# Designing a minibinder against a Mycobacteriales alpha/beta hydrolase family protein

The target is an alpha/beta hydrolase family protein from Mycobacteriales.

Target sequence: MAGLATAPGAPAAATPSSPDGSRVVDSYTDDPQQVTLLVHSASMNRTVPVTVLTPRDRTRPAPTLYLLNGAGGGEDSATWDARTTYKRYFADRHAYVVTPIGGAYSYYTDWQRDDPALGRNKWQTFLTKELPPLIDDEFDTTGVNAIAGISMAGTSVLNLAIAAPGLYRSVAAFSGCARTSDPAGQQYIRLVVEDRGQADMTNMWGPLDGPGWRANDPYLNAAKLRGSKVYMTTGTGAPGVHEQLTDPSIAGDGFTLANQAIVGGGIEVAIDICTRQMVERMRALDVPVQVNFRPTGTHSWGYWQDDLYQTWPRIERDLR

Starting binder sequence: LPKGIYFRAVFKGDIAYILLFSMEKEKIVLIEYDMKTGEITNLAESDDYKNVDREEFLRENGII

Folding the sequences together gives this model.
């Protein structure tokens, strides 16, 4: 039978579903409810691993949650997979949970220039134009999406929703500072991009006093969020339930506890301030937002796990 | 503790040496925090918060 040999040049499944030629180049089943896709991004000219949690019942369509890692992009030990029970949590929830692995320190945005340390970053193009059609083609999705992220990515998901109206029905920012172009916001981005990423944040959005920063400031662009259901969470910086030696993230290490309480606490105070400013602005503009101002909590994974599990029932309802 | 962007803490016994951008002062500030007593001491500041090399600042002040 030469049927395989006579048709390999034009199989019915070979058409790319992304407009710019991005495509799934490989796929691995990690277990019955997890698939890893290798996605070639045309805009970044690189292959991005994408972790997908699949619903238990794949005989009926499911919506998609794009769930972003933090500043390390999933390239380090600080990930949803390593620091939370999210795989167990979503095992009985009818959704695809899509997490790209990459974009460390990138703010999941399109950089104006390539950076010597981080290379070519077009993560806004990837997340808004390249990846969603490929996910919808690969899986039996409803085509209805939400996006959520923590810290760096909490800021990112607000900007992604602003840039792609109609793509994300629900947007959840966990401990994300929504002001990027003011002095405190720029110092926070410097912590991520320069101190941790060893990169130049002017390659990201241009001069610090320029229009690129203002265009990527969710506070200044808050009116453009009106098309999405927006969820925001923050702690106060005060020690809470996860600041204990017995917490898995602490694992009995007194120095880790002190650092989480002091540095994580201090950062979360700043997040609380800018989150309150953002919520106040959104309400003044009649842009709907649901916010959880936790009475305690630091900038740490225990609280972000709690935030995801407490917010998901509302997101799930929005995605129906 | 002061409101700001907390870049780093270095722990030496009961003392935390904390480098932050102070939101009130709009400066880089290095403080010494006694975790037992709660006392805070301002060790150094830099008005040039946009350009100061934060790791070198810590090194110049004997923290690292």
């Amino acid at each position: 039978m030469a049927g395989l040999a006579t048709a390999p040049g034009a199989p019915a499944a070979a058409t790319p579903s992304s407009p710019d030629g991005s495509r799934v180049v490989d796929s691995y089943t990690d277990d019955p409810q997890q698939v890893t896709l290798l996605v070639h991004s045309a805009s970044m000219n690189r292959t991005v691993p994408v972790t997908v949690l699949t619903p238990r019942d794949r005989t009926r369509p499911a919506p998609t949650l794009y769930l972003l890692n933090g500043a390390g992009g999933g390239e380090d030990s600080a990930t949803w997979d390593a620091r939370t029970t999210y795989k167990r949590y979503f095992a009985d929830r009818h959704a695809y949970v899509v997490t790209p692995i990459g974009g460390a320190y990138s703010y999941y945005t399109d950089w104006q220039r390539d950076d010597p340390a981080l290379g070519r970053n077009k993560w806004q193009t990837f997340l808004t134009k390249e990846l969603p059609p490929l996910i919808d083609d690969e899986f039996d999705t409803t085509g209805v999406n939400a996006i959520a992220g923590i810290s760096m990515a909490g800021t990112s998901v607000l900007n992604l929703a602003i840039a792609a109206p109609g793509l994300y029905r629900s947007v959840a920012a966990f401990s994300g500072c929504a002001r990027t172009s003011d002095p405190a916001g720029q110092q926070y981005i410097r912590l991520v991009v320069e101190d941790r990423g060893q990169a130049d944040m002017t390659n990201m959005w241009g001069p610090l006093d320029g229009p690129g920063w203002r265009a990527n400031d969710p506070y200044l662009n808050a009116a453009k969020l009106r098309g999405s259901k927006v969820y925001m969470t923050t702690g106060t910086g005060a020690p809470g339930v996860h600041e204990q030696l017995t917490d898995p993230s602490i694992a009995g290490d007194g120095f880790t506890l002190a650092n989480q309480a002091i540095v994580g606490g201090g950062i979360e105070v700043a997040i609380d301030i800018c989150t309150r400013q953002m919520v106040e602005r959104m309400r003044a503009l009649d842009v709907p937002v649901q916010v959880n101002f936790r009475p305690t909590g630091t900038h740490s994974w225990g609280y972000w796990q709690d935030d995801l599990y407490q917010t998901w029932p509302r997101i799930e309802r929005d995605l129906r | 503790l002061p409101k700001g962007i907390y870049f780093r803490a270095v722990f030496k016994g009961d003392i935390a040496y904390i480098l932050l951008f102070s939101m009130e002062k709009e400066k880089i500030v290095l403080i010494e925090y006694d975790m037992k007593t709660g006392e805070i001491t301002n060790l150094a500041e830099s008005d040039d918060y946009k350009n100061v090399d934060r790791e070198e600042f810590l090194r110049e002040n004997g923290i690292i």

All structures and outcomes here come from computation, not from experiment.

## Design 1: Met35Asp and Arg54Val

Met35Asp and Arg54Val in the binder are predicted to impair binding severely relative to the parent, the best design so far. In the parent, Met35 rests against target Ile262, while Arg54, on the binder's helix, forms salt bridges with target Glu194 and Asp195. The variant cannot be placed reliably, so its contacts are unknown. However, valine cannot form salt bridges, and aspartate probably suits a hydrophobic neighbor poorly.

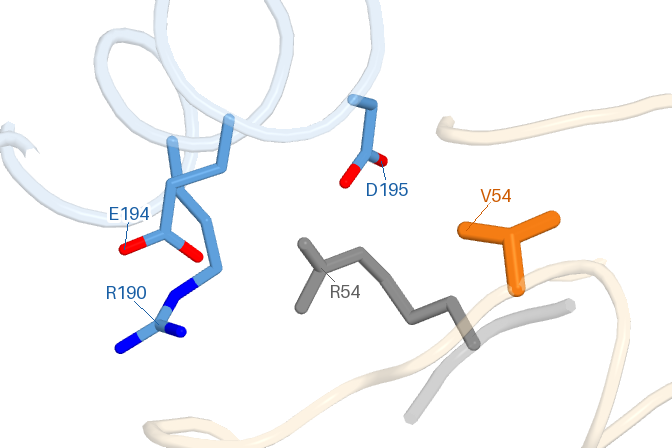
Arg54Val is overlaid on the parent's pose, with the old side chain gray, the new one orange, and target Arg190, Glu194 and Asp195 blue. These views use one predicted model apiece and draw its polar contacts as dashes; some don't hold up in repeat predictions, and the text doesn't count them.

## Design 2: Tyr6Lys and Arg54Tyr

With Tyr6Lys and Arg54Tyr, the design ranks far lower and has no dependable binding geometry. The parent's Tyr6, on the first strand, covers target Val263 and Gly266. Lysine would bring a charge to this nonpolar patch, while tyrosine at 54 would give up the salt bridges.

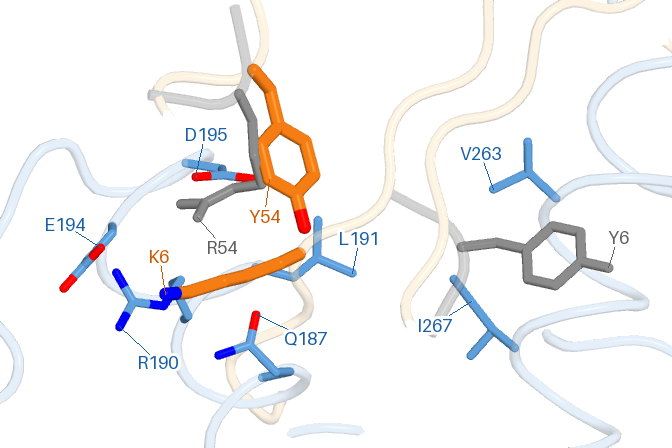
Arg54Tyr and Tyr6Lys are overlaid on the parent's pose near target Arg190, Glu194, Asp195 and Val263.

## Design 3: Glu26Ile and Arg54Lys

Combining Glu26Ile with Arg54Lys is expected to reduce affinity greatly. The parent's Glu26, on the third strand, touches target Pro183, but no trustworthy complex emerges for the variant. Keeping a positive charge at 54 is not enough here: arginine's reach may matter, or the fault may lie with Glu26Ile.

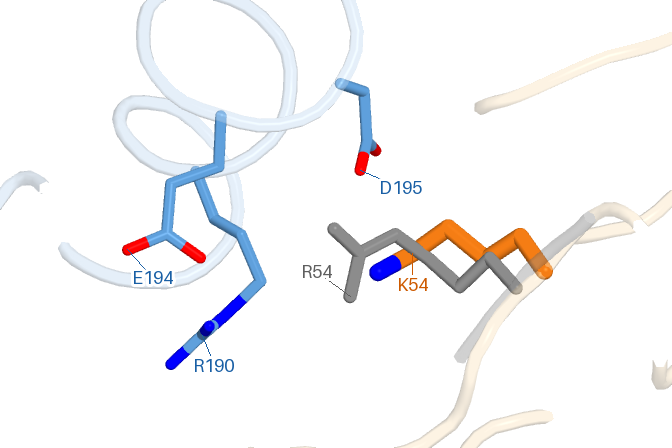
Arg54Lys is shown with target Arg190, Glu194 and Asp195.

## Design 4: Ile5Lys and Met23Leu

Ile5Lys with Met23Leu comes out far behind in the prediction, and its placement is uncertain. In the parent, Ile5 lies against target Gln187 and Tyr188, and the loop residue Met23 reaches target Ala184, Ala270 and Ile273. Burying lysine could be costly, and branched leucine may not fit where flexible methionine does.

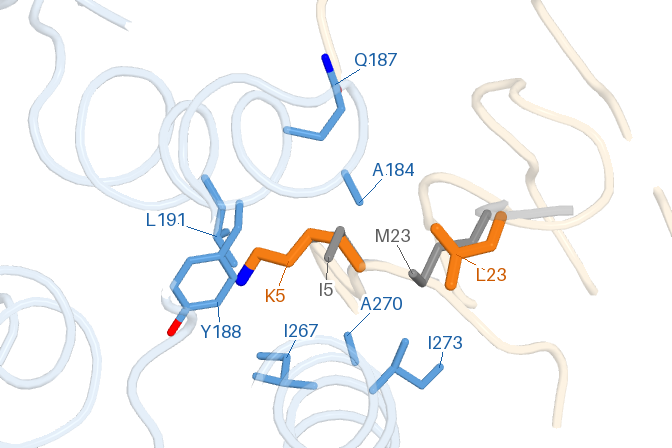
Ile5Lys and Met23Leu are overlaid on the parent's pose among target Ala184, Gln187, Tyr188, Ala270 and Ile273.

## Design 5: Phe7Lys and Tyr49Ser

Phe7Lys and Tyr49Ser leave predicted binding about the same, so the parent stays. On the binder's first strand, Phe7 contacts target Gln187 and Leu191; lysine keeps the Leu191 contact and adds a salt bridge to target Asp195. Binder Ile5 also gains Leu191.

In exchange, the loop residue Ser49 only grazes Gln187, where tyrosine packed. Binder Phe21 loses target Pro183 and Ala184, and binder Met23 loses target Ile273. The gains and losses plausibly cancel.

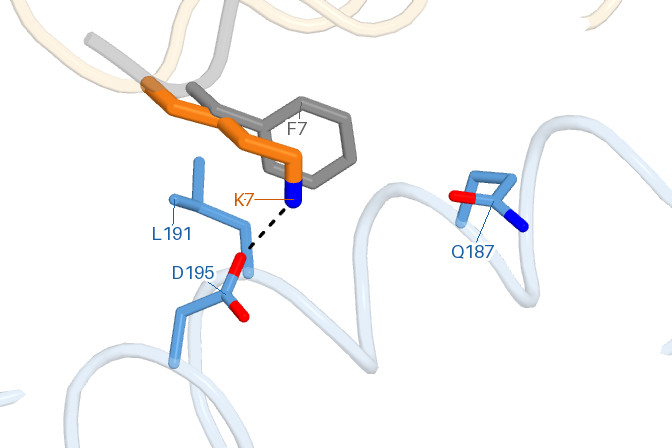
Phe7Lys is shown with target Gln187, Leu191 and Asp195.

## Design 6: Tyr6Phe and Phe11Tyr

Together, Tyr6Phe and Phe11Tyr are predicted to improve binding, and both are carried forward. Binder Phe6 stays over target Gly266 but leaves Val263. Farther along the strand, Phe11 touched target Phe255, Ala258, Asn259 and Ile262; Tyr11 retains Phe255 and Asn259 and adds a hydrogen bond to the latter.

One hydroxyl thus leaves a nonpolar patch while another appears beside a polar partner. Either change could explain the gain.

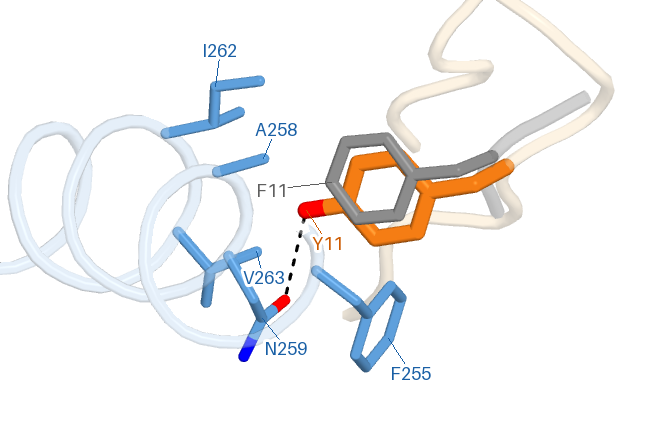
Phe11Tyr is shown with target Phe255, Ala258, Asn259 and Ile262.

## Design 7: Ala9Val and Ser22Asp

Adding Ala9Val and Ser22Asp gives a design that ranks higher and becomes the parent. On the binder's first strand, Ala9 scarcely reaches target Val263, whereas the larger valine packs against it. Neither serine nor aspartate at binder position 22 makes a lasting target contact. Better hydrophobic filling is the likelier explanation, though the replacements are not tested separately.

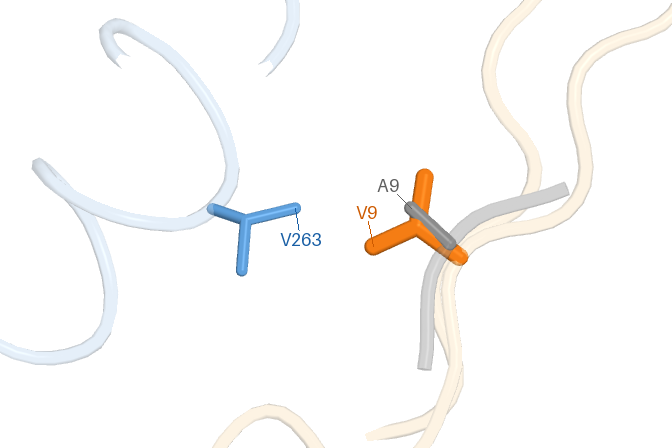
Ala9Val is shown with target Val263.

## Design 8: Phe6Met and Val9Ala

Phe6Met and the reversal Val9Ala are expected to hurt considerably. In the current parent, Phe6 contacts target Ile262 and Gly266; methionine keeps only Gly266. Binder Ala9 falls short of packing on target Val263, and Ile5 loses the contact with target Leu191 that it has in this parent. Thinner packing along the strand probably explains the decline.

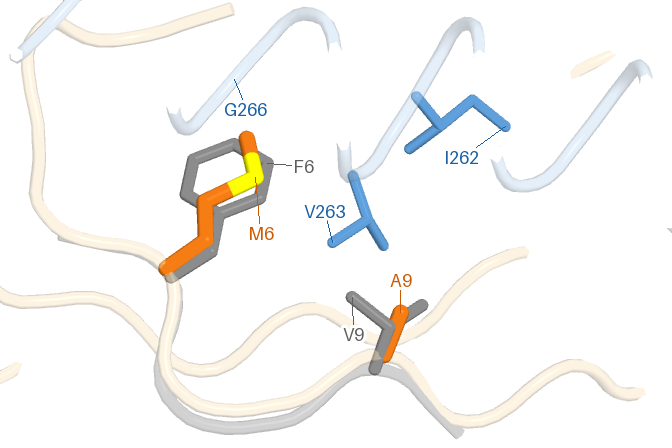
Phe6Met and Val9Ala are shown with target Ile262, Val263 and Gly266.

## Design 9: Gly4Leu and Phe7Leu

The design carrying Gly4Leu and Phe7Leu ranks far lower, without a reliable docked structure. The parent's Gly4 brushes target Gly266 and Ala270, so there may be no room for leucine. At binder position 7, leucine would remove the flat ring that meets target Gln187 and Leu191.

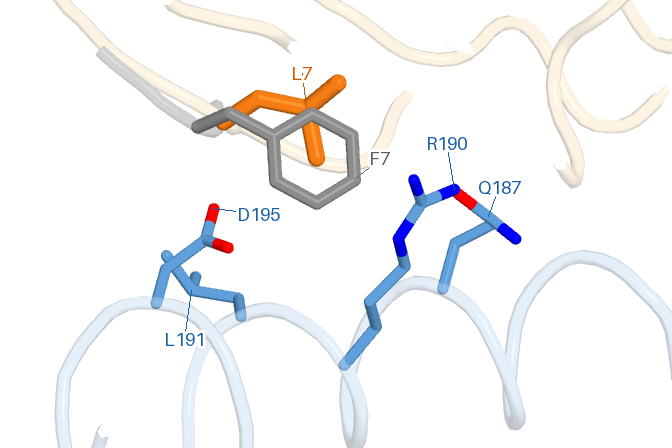
Phe7Leu is overlaid on the parent's pose near target Gln187, Arg190, Leu191 and Asp195.

## Design 10: Phe7Leu and Arg54Phe

A large drop in affinity is expected from Phe7Leu with Arg54Phe. Binder Leu7 holds target Leu191 but loses Gln187, and binder Ile5 loses both. Phe54 merely skims Gln187, and the salt bridges from this position disappear. Binder Arg8 now pairs with target Asp195 and binder Leu1 meets target Gly265, but these gains apparently do not compensate.

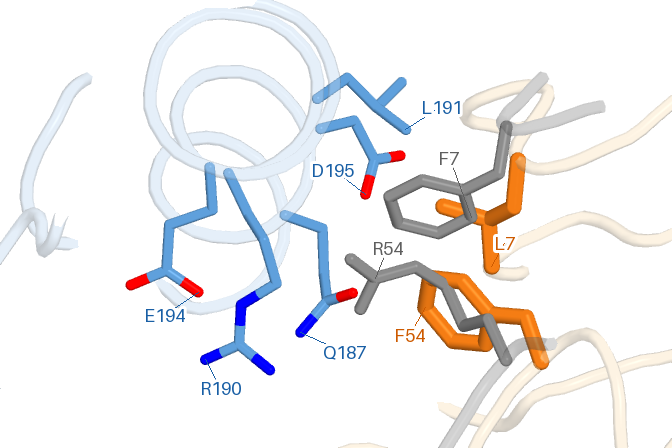
Arg54Phe and Phe7Leu are shown with target Gln187, Leu191, Glu194 and Asp195.

## Design 11: Phe7Gln and Arg54Met

Phe7Gln with Arg54Met comes out behind in the prediction. Binder Gln7 preserves packing on target Gln187 and Leu191 and adds a hydrogen bond to Gln187, but Met54 cannot replace arginine's salt bridges. Binder Leu1, Ile5 and Arg8 change contacts as in design 10, and Phe6 gains target Val263. The setback is smaller than in that design, perhaps because glutamine still engages Gln187.

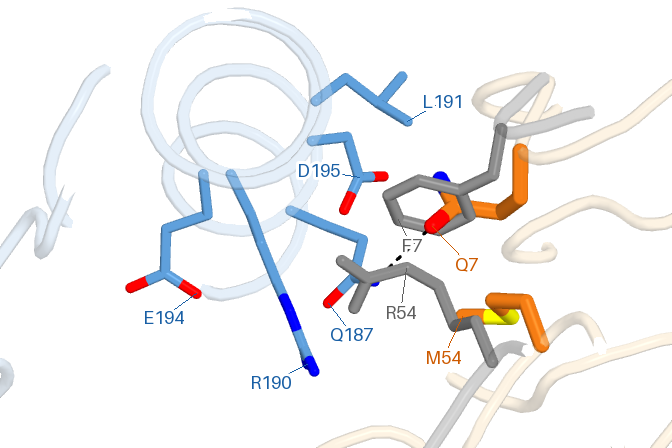
Phe7Gln and Arg54Met are shown with target Gln187, Leu191, Glu194 and Asp195.

## Design 12: Tyr33Gly and Val52Leu

Tyr33Gly and Val52Leu are predicted to impair binding greatly. Glycine removes the packing of binder Tyr33 against target Ile262 and may also destabilize the third strand. In a binder loop, Leu52 makes only glancing contact with target Arg190, where valine had no steady partner. Binder Ile5 also loses target Leu191, and Arg54 loses its bridge to target Glu194.

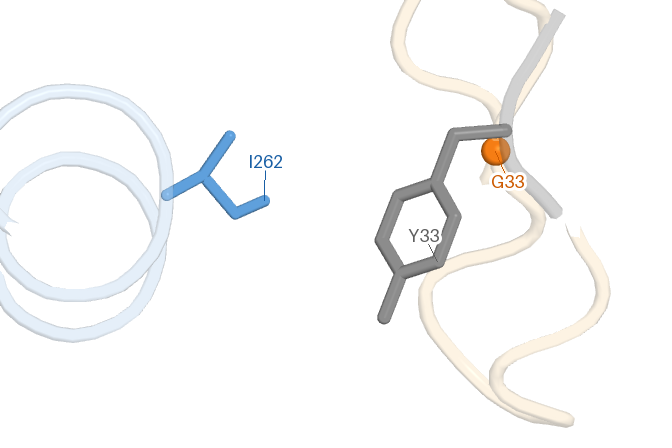
Tyr33Gly is shown with target Ile262.

## Design 13: Phe7Leu and Lys50Glu

Pairing Phe7Leu with Lys50Glu puts the design far behind in the prediction. Binder Leu7 again loses target Gln187, as does Tyr49. Glutamate at binder position 50 might seem a good partner for target Arg190, yet it loses even lysine's faint contact there. Binder Arg54 trades its bridge to target Glu194 for a hydrogen bond to Gln187, and Leu1 gains target Gly265. Reduced packing around Gln187 may outweigh these additions.

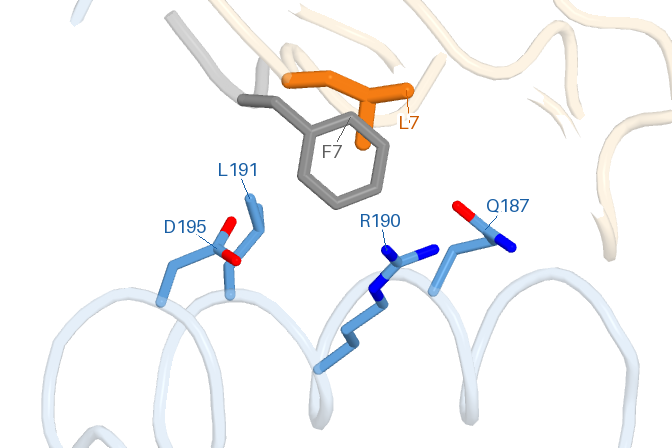
Phe7Leu is shown with target Gln187, Arg190, Leu191 and Asp195.

## Design 14: Phe6Leu and Tyr33Leu

Phe6Leu and Tyr33Leu together rank far lower. Binder Leu6 touches target Val263 instead of Ile262 and Gly266, while Leu33 still reaches Ile262 and Ile5 loses target Leu191. Both new side chains are hydrophobic, which suggests that aromatic shape matters at one or both positions.

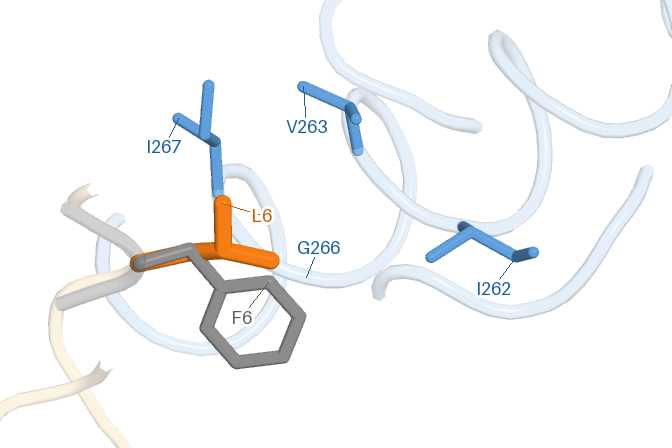
Phe6Leu is shown with target Ile262, Val263, Gly266 and Ile267.

## Design 15: Phe6Trp and Ile28Val

Phe6Trp with Ile28Val is expected to reduce affinity sharply. Binder Trp6 keeps target Ile262 and Gly266 and adds Val263, and Leu1 gains target Gly265. Binder Val28 loses only a marginal contact with target Gln187, so the local contacts do not explain the result. The larger ring may shift the binder, since Ile5 loses target Leu191 and Arg54 loses target Glu194.

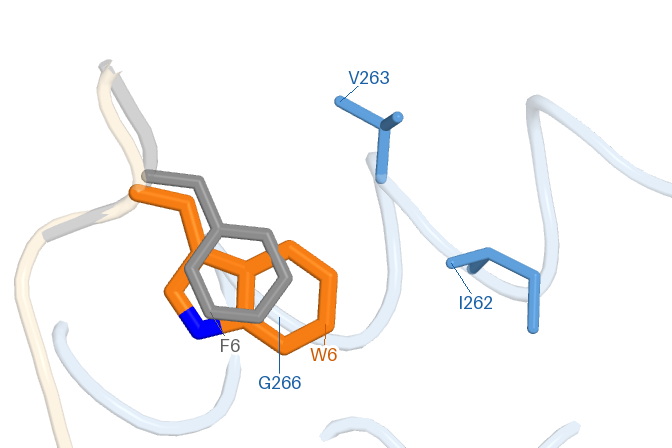
Phe6Trp is shown with target Ile262, Val263 and Gly266.

## The final design

Design 7 is the best overall, carrying Tyr6Phe, Ala9Val, Phe11Tyr and Ser22Asp. It ranks far above the start, and its interface is predicted with confidence.

Final binder sequence: LPKGIFFRVVYKGDIAYILLFDMEKEKIVLIEYDMKTGEITNLAESDDYKNVDREEFLRENGII

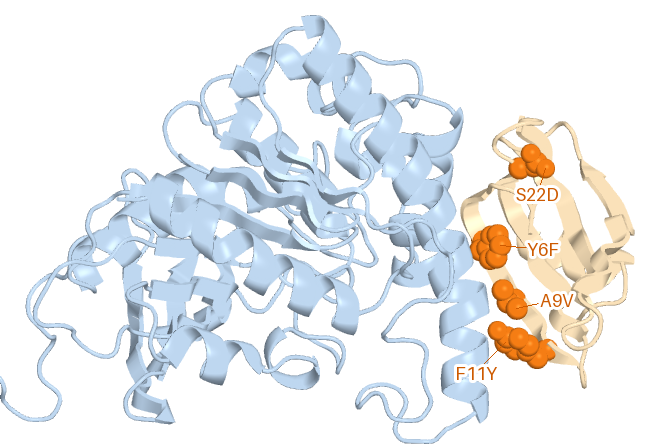
The final complex is shown with the target pale blue, the binder pale orange, and side chains that differ from the start as orange spheres.

## What this target wants from a binder

The predictions favor a first strand that fits closely against the target's helices. This means a phenyl ring at binder position 6 over target Ile262 and Gly266, valine at 9 against target Val263, and tyrosine at 11 hydrogen bonding to target Asn259. Binder Ile5 and Phe7 cover target Gln187 and Leu191, although lysine at 7 is tolerated in one pairing, where it reaches target Asp195.

Around this strand, the favored binder keeps aromatic or hydrophobic side chains: Phe21 and Tyr49 by target Pro183 and Gln187, Met23 by target Ala270 and Ile273, and Tyr33 and Met35 by target Ile262. It also keeps Arg54 opposite target Glu194 and Asp195, despite the like charge of nearby target Arg190.

The predictions disfavor designs that replace Arg54 or Tyr33, put leucine at 4 or 7, add charge at 5, 6 or 35, or exchange Phe6 for a nonaromatic or larger side chain. Because every replacement is tested alongside another, these preferences remain inferences, best supported where the same pattern recurs.